Biochemist: This site on PrtN, a pyocin activator protein from Gammaproteobacteria, mixes greasy side chains with amides and charges. How does a binder cover the former while satisfying the latter?

The target is: MKHVKKENIDKENSITLTHQILLQQFNHRVLIPIDEIAEPYLNLSRRTALNRAKTHYLPFPCFKIGDSQKSPVVVHLNNLVNYINQSVAEEKSNWQKFQIEN

The starting 86-residue minibinder is: SAREFVLRILKPEMKEMKRRGKTLTLKQIIYVNQIINIMERHEAVPGLSVTDEDKEELVAALRSLLLDDDPEPLKRLMRKLARKLQ

Backbone model:
Amino acid sequence: MKHVKKENIDKENSITLTHQILLQQFNHRVLIPIDEIAEPYLNLSRRTALNRAKTHYLPFPCFKIGDSQKSPVVVHLNNLVNYINQSVAEEKSNWQKFQIEN
Amino acid sequence: SAREFVLRILKPEMKEMKRRGKTLTLKQIIYVNQIINIMERHEAVPGLSVTDEDKEELVAALRSLLLDDDPEPLKRLMRKLARKLQ
């Protein structure tokens, strides 16, 4: 049985790095309340983030866990990871452009 | 590897952030990815390496980024290391 070499997997590894960071950050929960991520990942107040979740205006899918109005609105960890990795890729491209100009 | 080295620094600092009630932010994650990319480019050049002095500076810079929300020491180190690649 062949090993998959770790360094080959690691070449595209902002996804794996972000997963490791977020698993530790959120104590291995996979459904994360929007309240916990509004400011650090969206730079929004909790109220604004919840309003945008209700109107499907956030950059990732959200849903309520239960049927009551007080049920938490959550994002799946994988969708948060995908959003963060898109932002990382955009900033990597911008940073490389500035390095060439300097 | 550069990724494993940086993760070894990050994990205890993330525990300290959590103890202080802080969450690692999107901007901080972006900076961590940038320094890893630069270190990987150094590893790809035969005869070029990140020095022990630069690694000690990296530890301090990552602490400033995560615990003080101050990216400037890390940005200075990134510029220094990027210039060595040119």

Structural biologist: We can compare each mutant with the parent, the best design so far. All structures and outcomes here are computed, not measured.

Biochemist: Leu10, in the binder's first helix, rests on target Ile21. Does L10W disrupt association?

Structural biologist: Yes, predicted association is severely disrupted. Tryptophan still touches Ile21, but binder Met14 loses that contact, and binder Gln34 loses target Trp95. The indole probably crowds its neighbors.

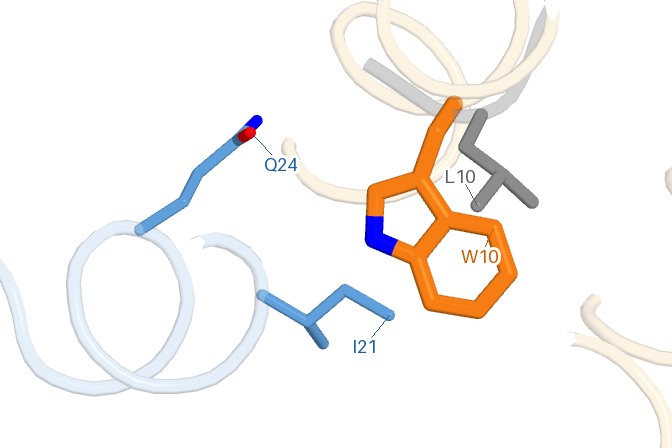
L10W beside target Ile21 and Gln24, with the old side chain gray, the new one orange and target residues blue. Dashes in these pictures mark polar contacts in a single prediction; some don't hold up in repeat predictions, and the text doesn't count them.

Biochemist: Binder loop residue Leu24 touches target Ile21 and makes backbone hydrogen bonds to Gln25 and Tyr41. How does L24I change affinity?

Structural biologist: It is predicted to raise it, so this mutant becomes the parent. Ile24 keeps Ile21 and Tyr41 but loses the Gln25 bond, while binder Lys18 and Arg3 gain bonds to the target backbone. Earlier side-chain branching may settle the loop differently.

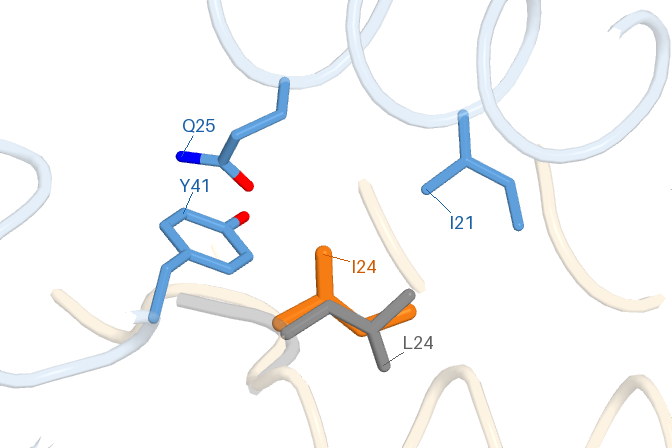
L24I with target Ile21, Gln25 and Tyr41.

Biochemist: Back at Leu10, against target Ile21, what's the binding outcome of L10F?

Structural biologist: A large predicted reduction. Phenylalanine keeps Ile21, but binder Met14 again loses it. Both aromatic rings seem too bulky for this shared surface.

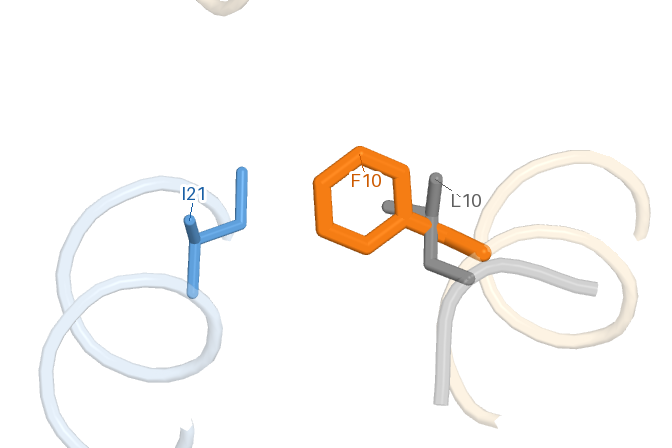
L10F with target Ile21.

Biochemist: Gln34, in the binder's second helix, only grazes target Glu91. Q34K would impair recognition: true?

Structural biologist: Not true; predicted recognition stays steady. Lysine finds no lasting contact, so the nearby opposite charge apparently goes unused.

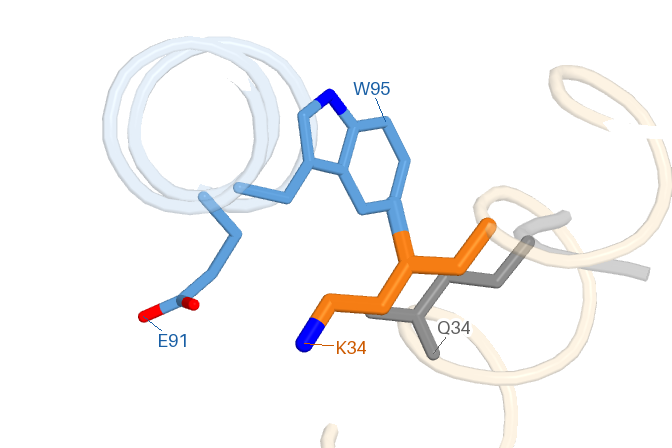
Q34K with target Glu91 and Trp95.

Biochemist: Ile29, on that same helix, sits against target Ile21 and Ile84. How would I29F change the interaction?

Structural biologist: It would greatly weaken it, by prediction. The ring additionally reaches target Thr18, Leu22 and Tyr41, so the contacts alone don't explain the loss. It may fit only under strain.

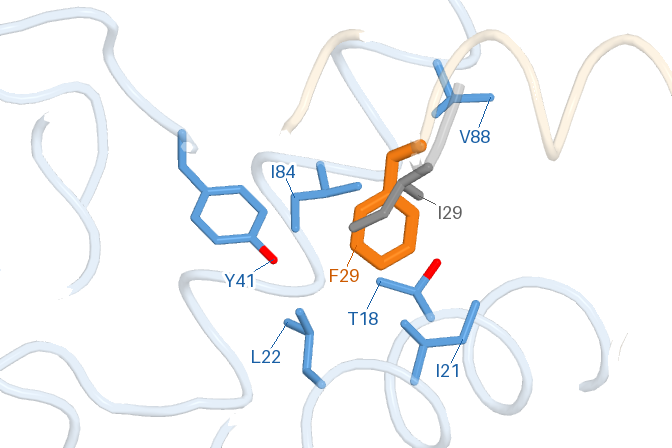
I29F with target Thr18, Ile21, Leu22, Tyr41 and Ile84.

Biochemist: A turn along, binder Asn33 touches target Val88. Does N33S disrupt association?

Structural biologist: No, modelled association is essentially unaffected. Serine just brushes target Leu17 and Val88, suggesting asparagine's packing contributes little.

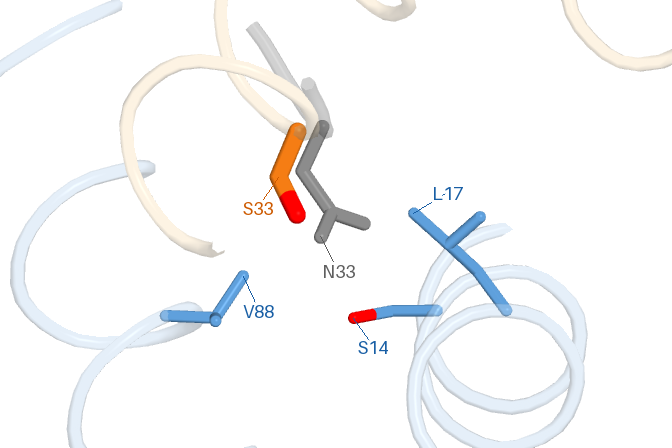
N33S with target Ser14, Leu17 and Val88.

Biochemist: First-helix Lys18 hydrogen-bonds to target Asn27 and the backbone of Gln24 and Gln25. How does K18Y change affinity?

Structural biologist: It is expected to lower it. Tyrosine holds no stable contact, probably because its rigid ring cannot place a donor where flexible lysine does.

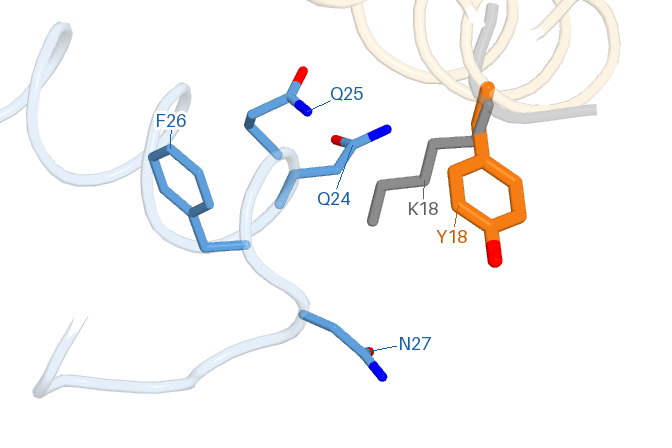
K18Y with target Gln24, Gln25, Phe26 and Asn27.

Biochemist: Met14, also in the first helix, spans target Ile21, Gln24 and Gln25. What's the binding outcome of M14F?

Structural biologist: A large computed reduction. Phenylalanine retains only Ile21, while binder Leu10 loses Ile21 and binder Lys11 loses Gln24. The ring may wedge this helix away.

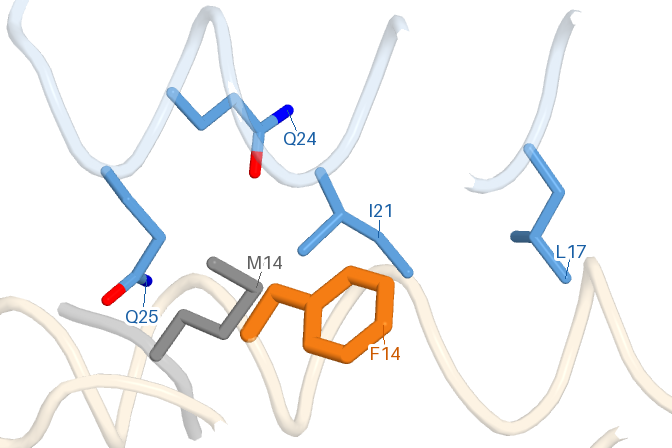
M14F with target Leu17, Ile21, Gln24 and Gln25.

Biochemist: Arg3, early in that helix, touches target Asn13 and bonds to its backbone. R3A would impair recognition: true?

Structural biologist: Not true; recognition holds steady in the prediction. Alanine gives up those contacts, which may be too peripheral to matter.

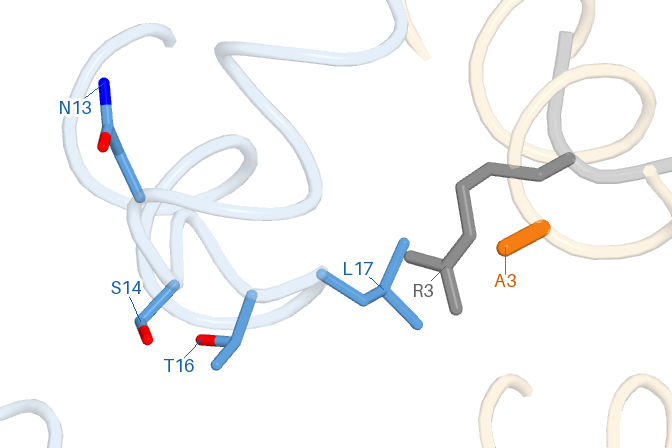
R3A with target Asn13, Ser14, Thr16 and Leu17.

Biochemist: Second-helix Ile30 lies against target Val88 and Glu91. How would I30H change the interaction?

Structural biologist: It is predicted to weaken it. Histidine keeps Val88, loses Glu91 and hydrogen-bonds to target Ser87. That bond probably cannot repay the loss of aliphatic packing.

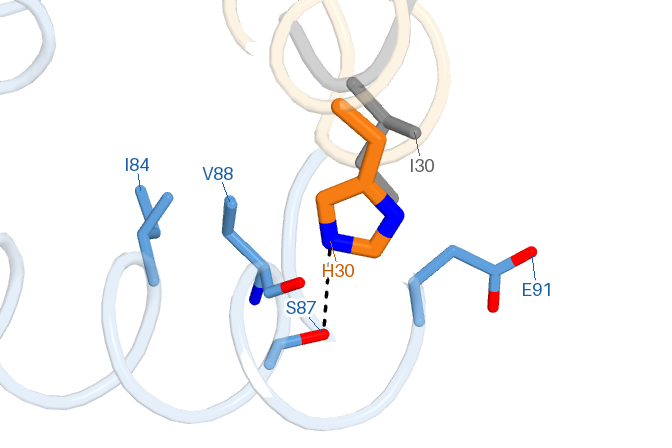
I30H with target Ile84, Ser87, Val88 and Glu91.

Biochemist: Returning to Met14, across target Ile21, Gln24 and Gln25, does M14N disrupt association?

Structural biologist: Yes, computed association falls sharply. Asparagine bonds to Gln24 but abandons the packing, and binder Lys11 loses Gln24. Together with M14F, this suggests a need for a long, flexible, nonpolar chain.

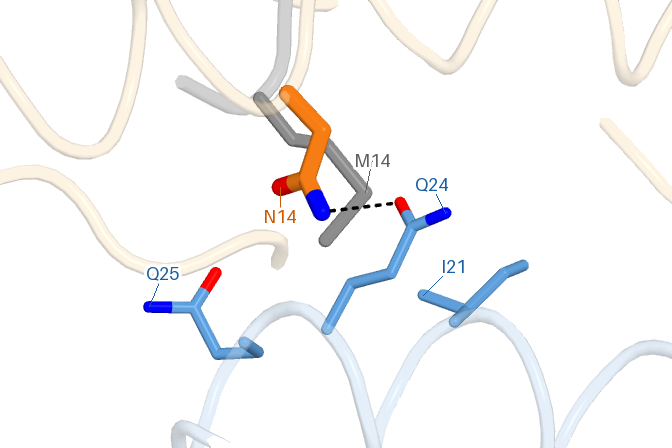
M14N with target Ile21, Gln24 and Gln25.

Biochemist: Thr23, in the binder's loop, meets target Gln25, Pro40 and Tyr41. How does T23G change affinity?

Structural biologist: It leaves predicted affinity about the same. Glycine merely skims Gln25, but binder Ile24 regains its backbone bond to that residue, perhaps compensating.

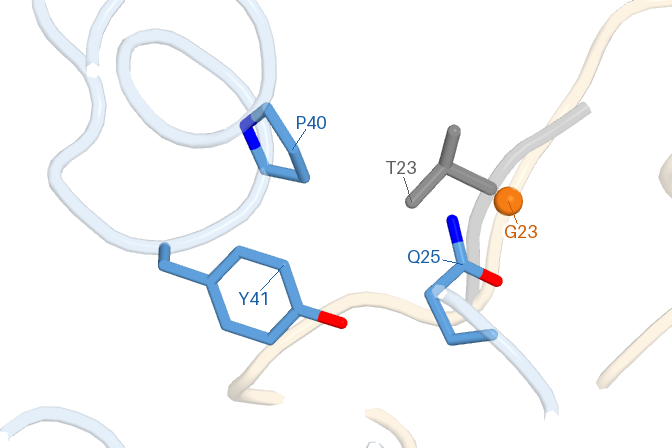
T23G with target Gln25, Pro40 and Tyr41.

Biochemist: At Ile29 again, against target Ile21 and Ile84, what's the binding outcome of I29W?

Structural biologist: A large predicted reduction. The mutant cannot be placed reliably, so its contacts are uncertain. Excess bulk would be consistent with I29F.

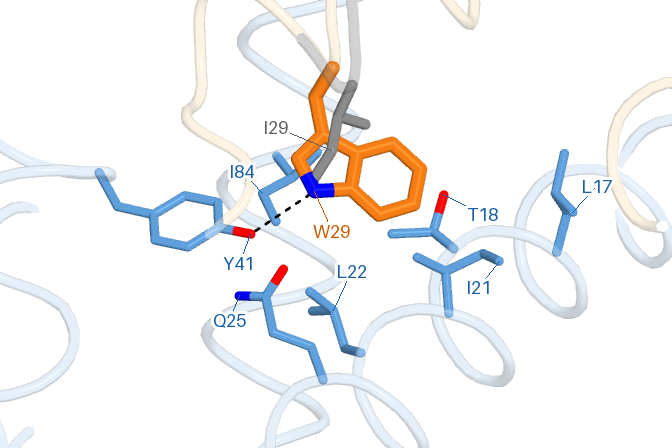
I29W with target Thr18, Ile21, Leu22, Tyr41 and Ile84.

Biochemist: Binder Gln34 still hardly reaches target Glu91. Q34F would impair recognition: true?

Structural biologist: Not true; recognition is predicted to improve, and the substitution joins L24I in the parent. Phenylalanine lies against target Glu91, Lys92 and Trp95. The indole and the methylenes of the charged residues probably offer a nonpolar shelf that glutamine and lysine exploit poorly.

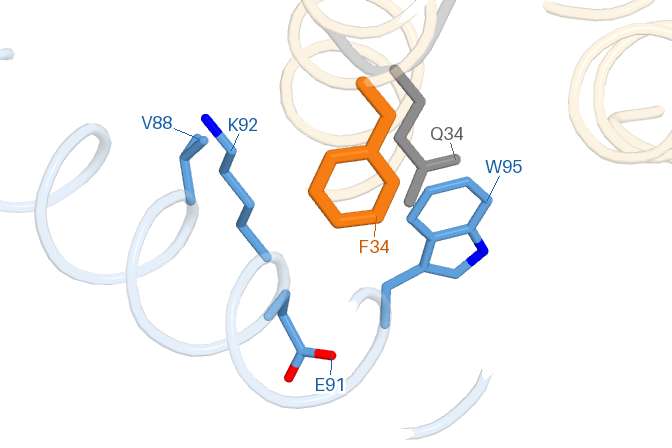
Q34F with target Val88, Glu91, Lys92 and Trp95.

Biochemist: Second-helix Asn37 lightly touches target Lys92. How would N37D change the interaction?

Structural biologist: By prediction, it likely wouldn't change it. Aspartate forms a salt bridge with Lys92, but binder Glu40 now sits near target Asp10. That repulsion, or the cost of shedding water, may cancel the gain.

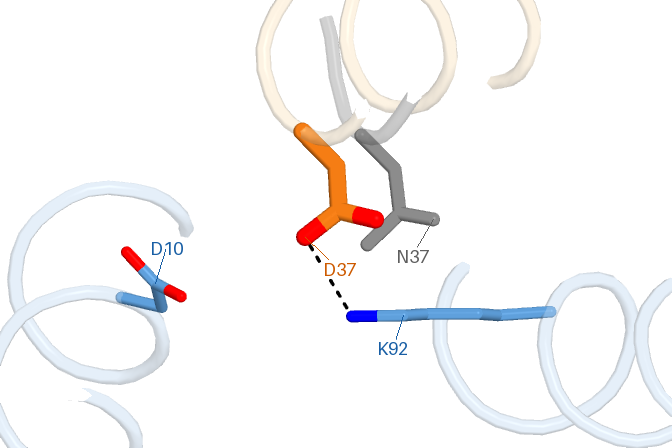
N37D with target Asp10 and Lys92.

Biochemist: Ser1, at the binder's tip, has no persistent target contact. Does S1M disrupt association?

Structural biologist: No, predicted association is unaffected. Methionine finds no partner either, presumably staying in solvent.

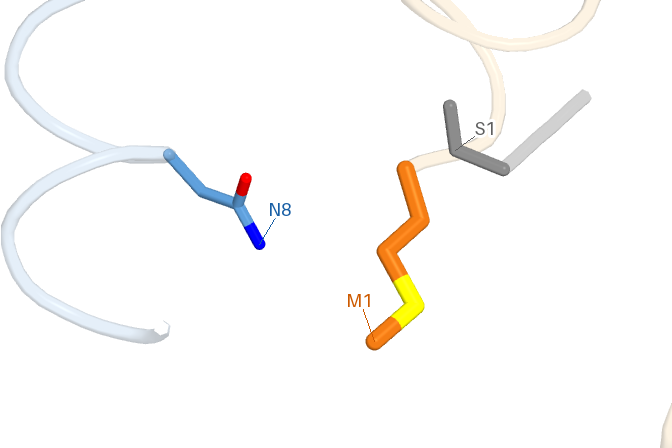
S1M with target Asn8.

Biochemist: Val59, in the binder's third helix, also lacks a target partner. How does V59N change affinity?

Structural biologist: It probably leaves modelled affinity unchanged. Asparagine likewise appears too distant to contribute.

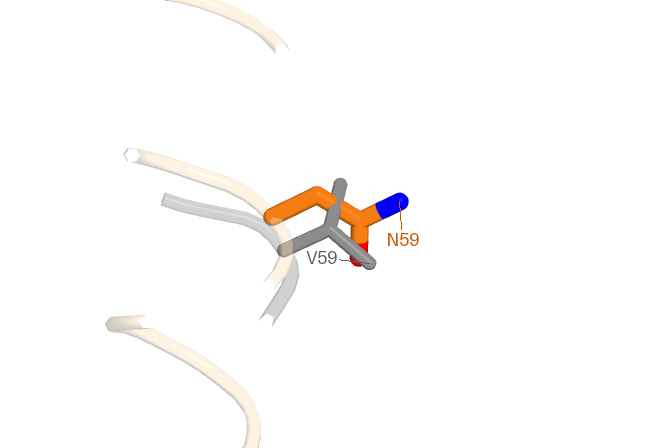
V59N, with no target residue close enough to draw.

Biochemist: Second-helix Ile36 leans on target Leu17. What's the binding outcome of I36V?

Structural biologist: A predicted improvement, carried into the parent. Valine keeps Leu17, while binder Leu7, Ile29 and Ile30 gain target Gln20, Thr18 and Ser87, respectively. Binder Lys11 loses its backbone bond to target Gln24, but trimming a carbon may let the helices seat more closely.

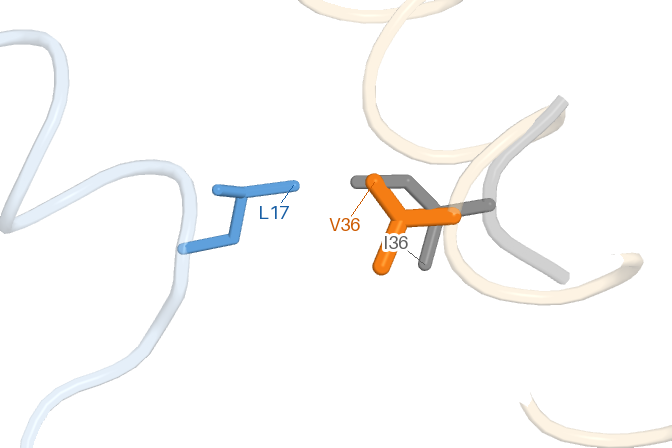
I36V with target Leu17.

Biochemist: Binder Ile29 now touches target Thr18, Ile21 and Ile84. I29E would impair recognition: true?

Structural biologist: True, predicted recognition is impaired. Glutamate keeps both isoleucines and hydrogen-bonds to target Tyr41, but loses Thr18. Burying a carboxylate probably costs more than that bond returns.

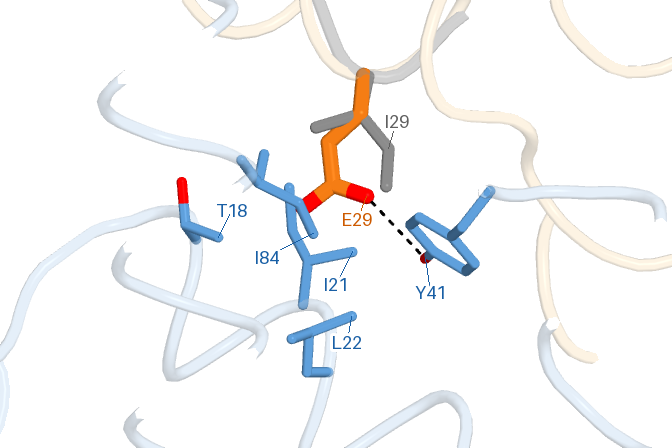
I29E with target Thr18, Ile21, Leu22, Tyr41 and Ile84.

Biochemist: Which design ranks highest overall?

Structural biologist: The one combining L24I, Q34F and I36V. Its predicted binding is far better than the starting design's, and its interface is modelled with confidence.

Its sequence is: SAREFVLRILKPEMKEMKRRGKTITLKQIIYVNFIVNIMERHEAVPGLSVTDEDKEELVAALRSLLLDDDPEPLKRLMRKLARKLQ

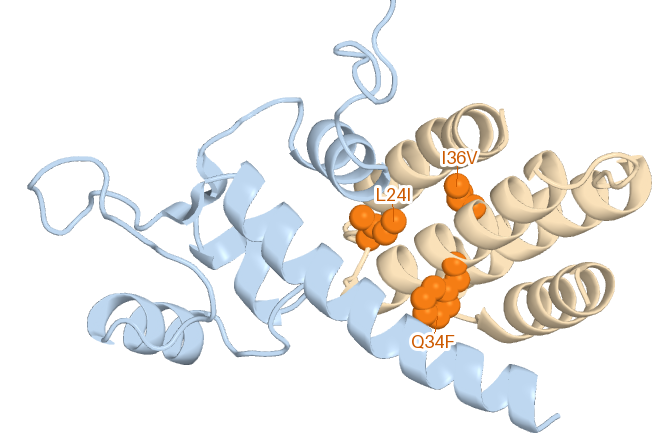
The final complex, with the target pale blue, the binder pale orange and the side chains changed by L24I, Q34F and I36V as orange spheres.

Biochemist: So what does this target want from a binder?

Structural biologist: The predictions favor nonpolar side chains of moderate size around target Ile21: binder Leu10, Met14, Ile24 and Ile29. Nearby, they favor binder Lys18 as a flexible donor to the target backbone. Binder Leu26 adds a backbone bond to target Pro40, though no mutant tests it. Along the second helix, they favor Ile30 against target Val88, the smaller Val36 against target Leu17, and aromatic Phe34 beside target Trp95.

Binder positions 1, 3, 23, 33, 37 and 59 tolerate the substitutions tried, without benefit. The predictions disfavor aromatic rings at 10, 14, 18 and 29, and polar replacements at 14, 29 and 30, even when these gain a hydrogen bond.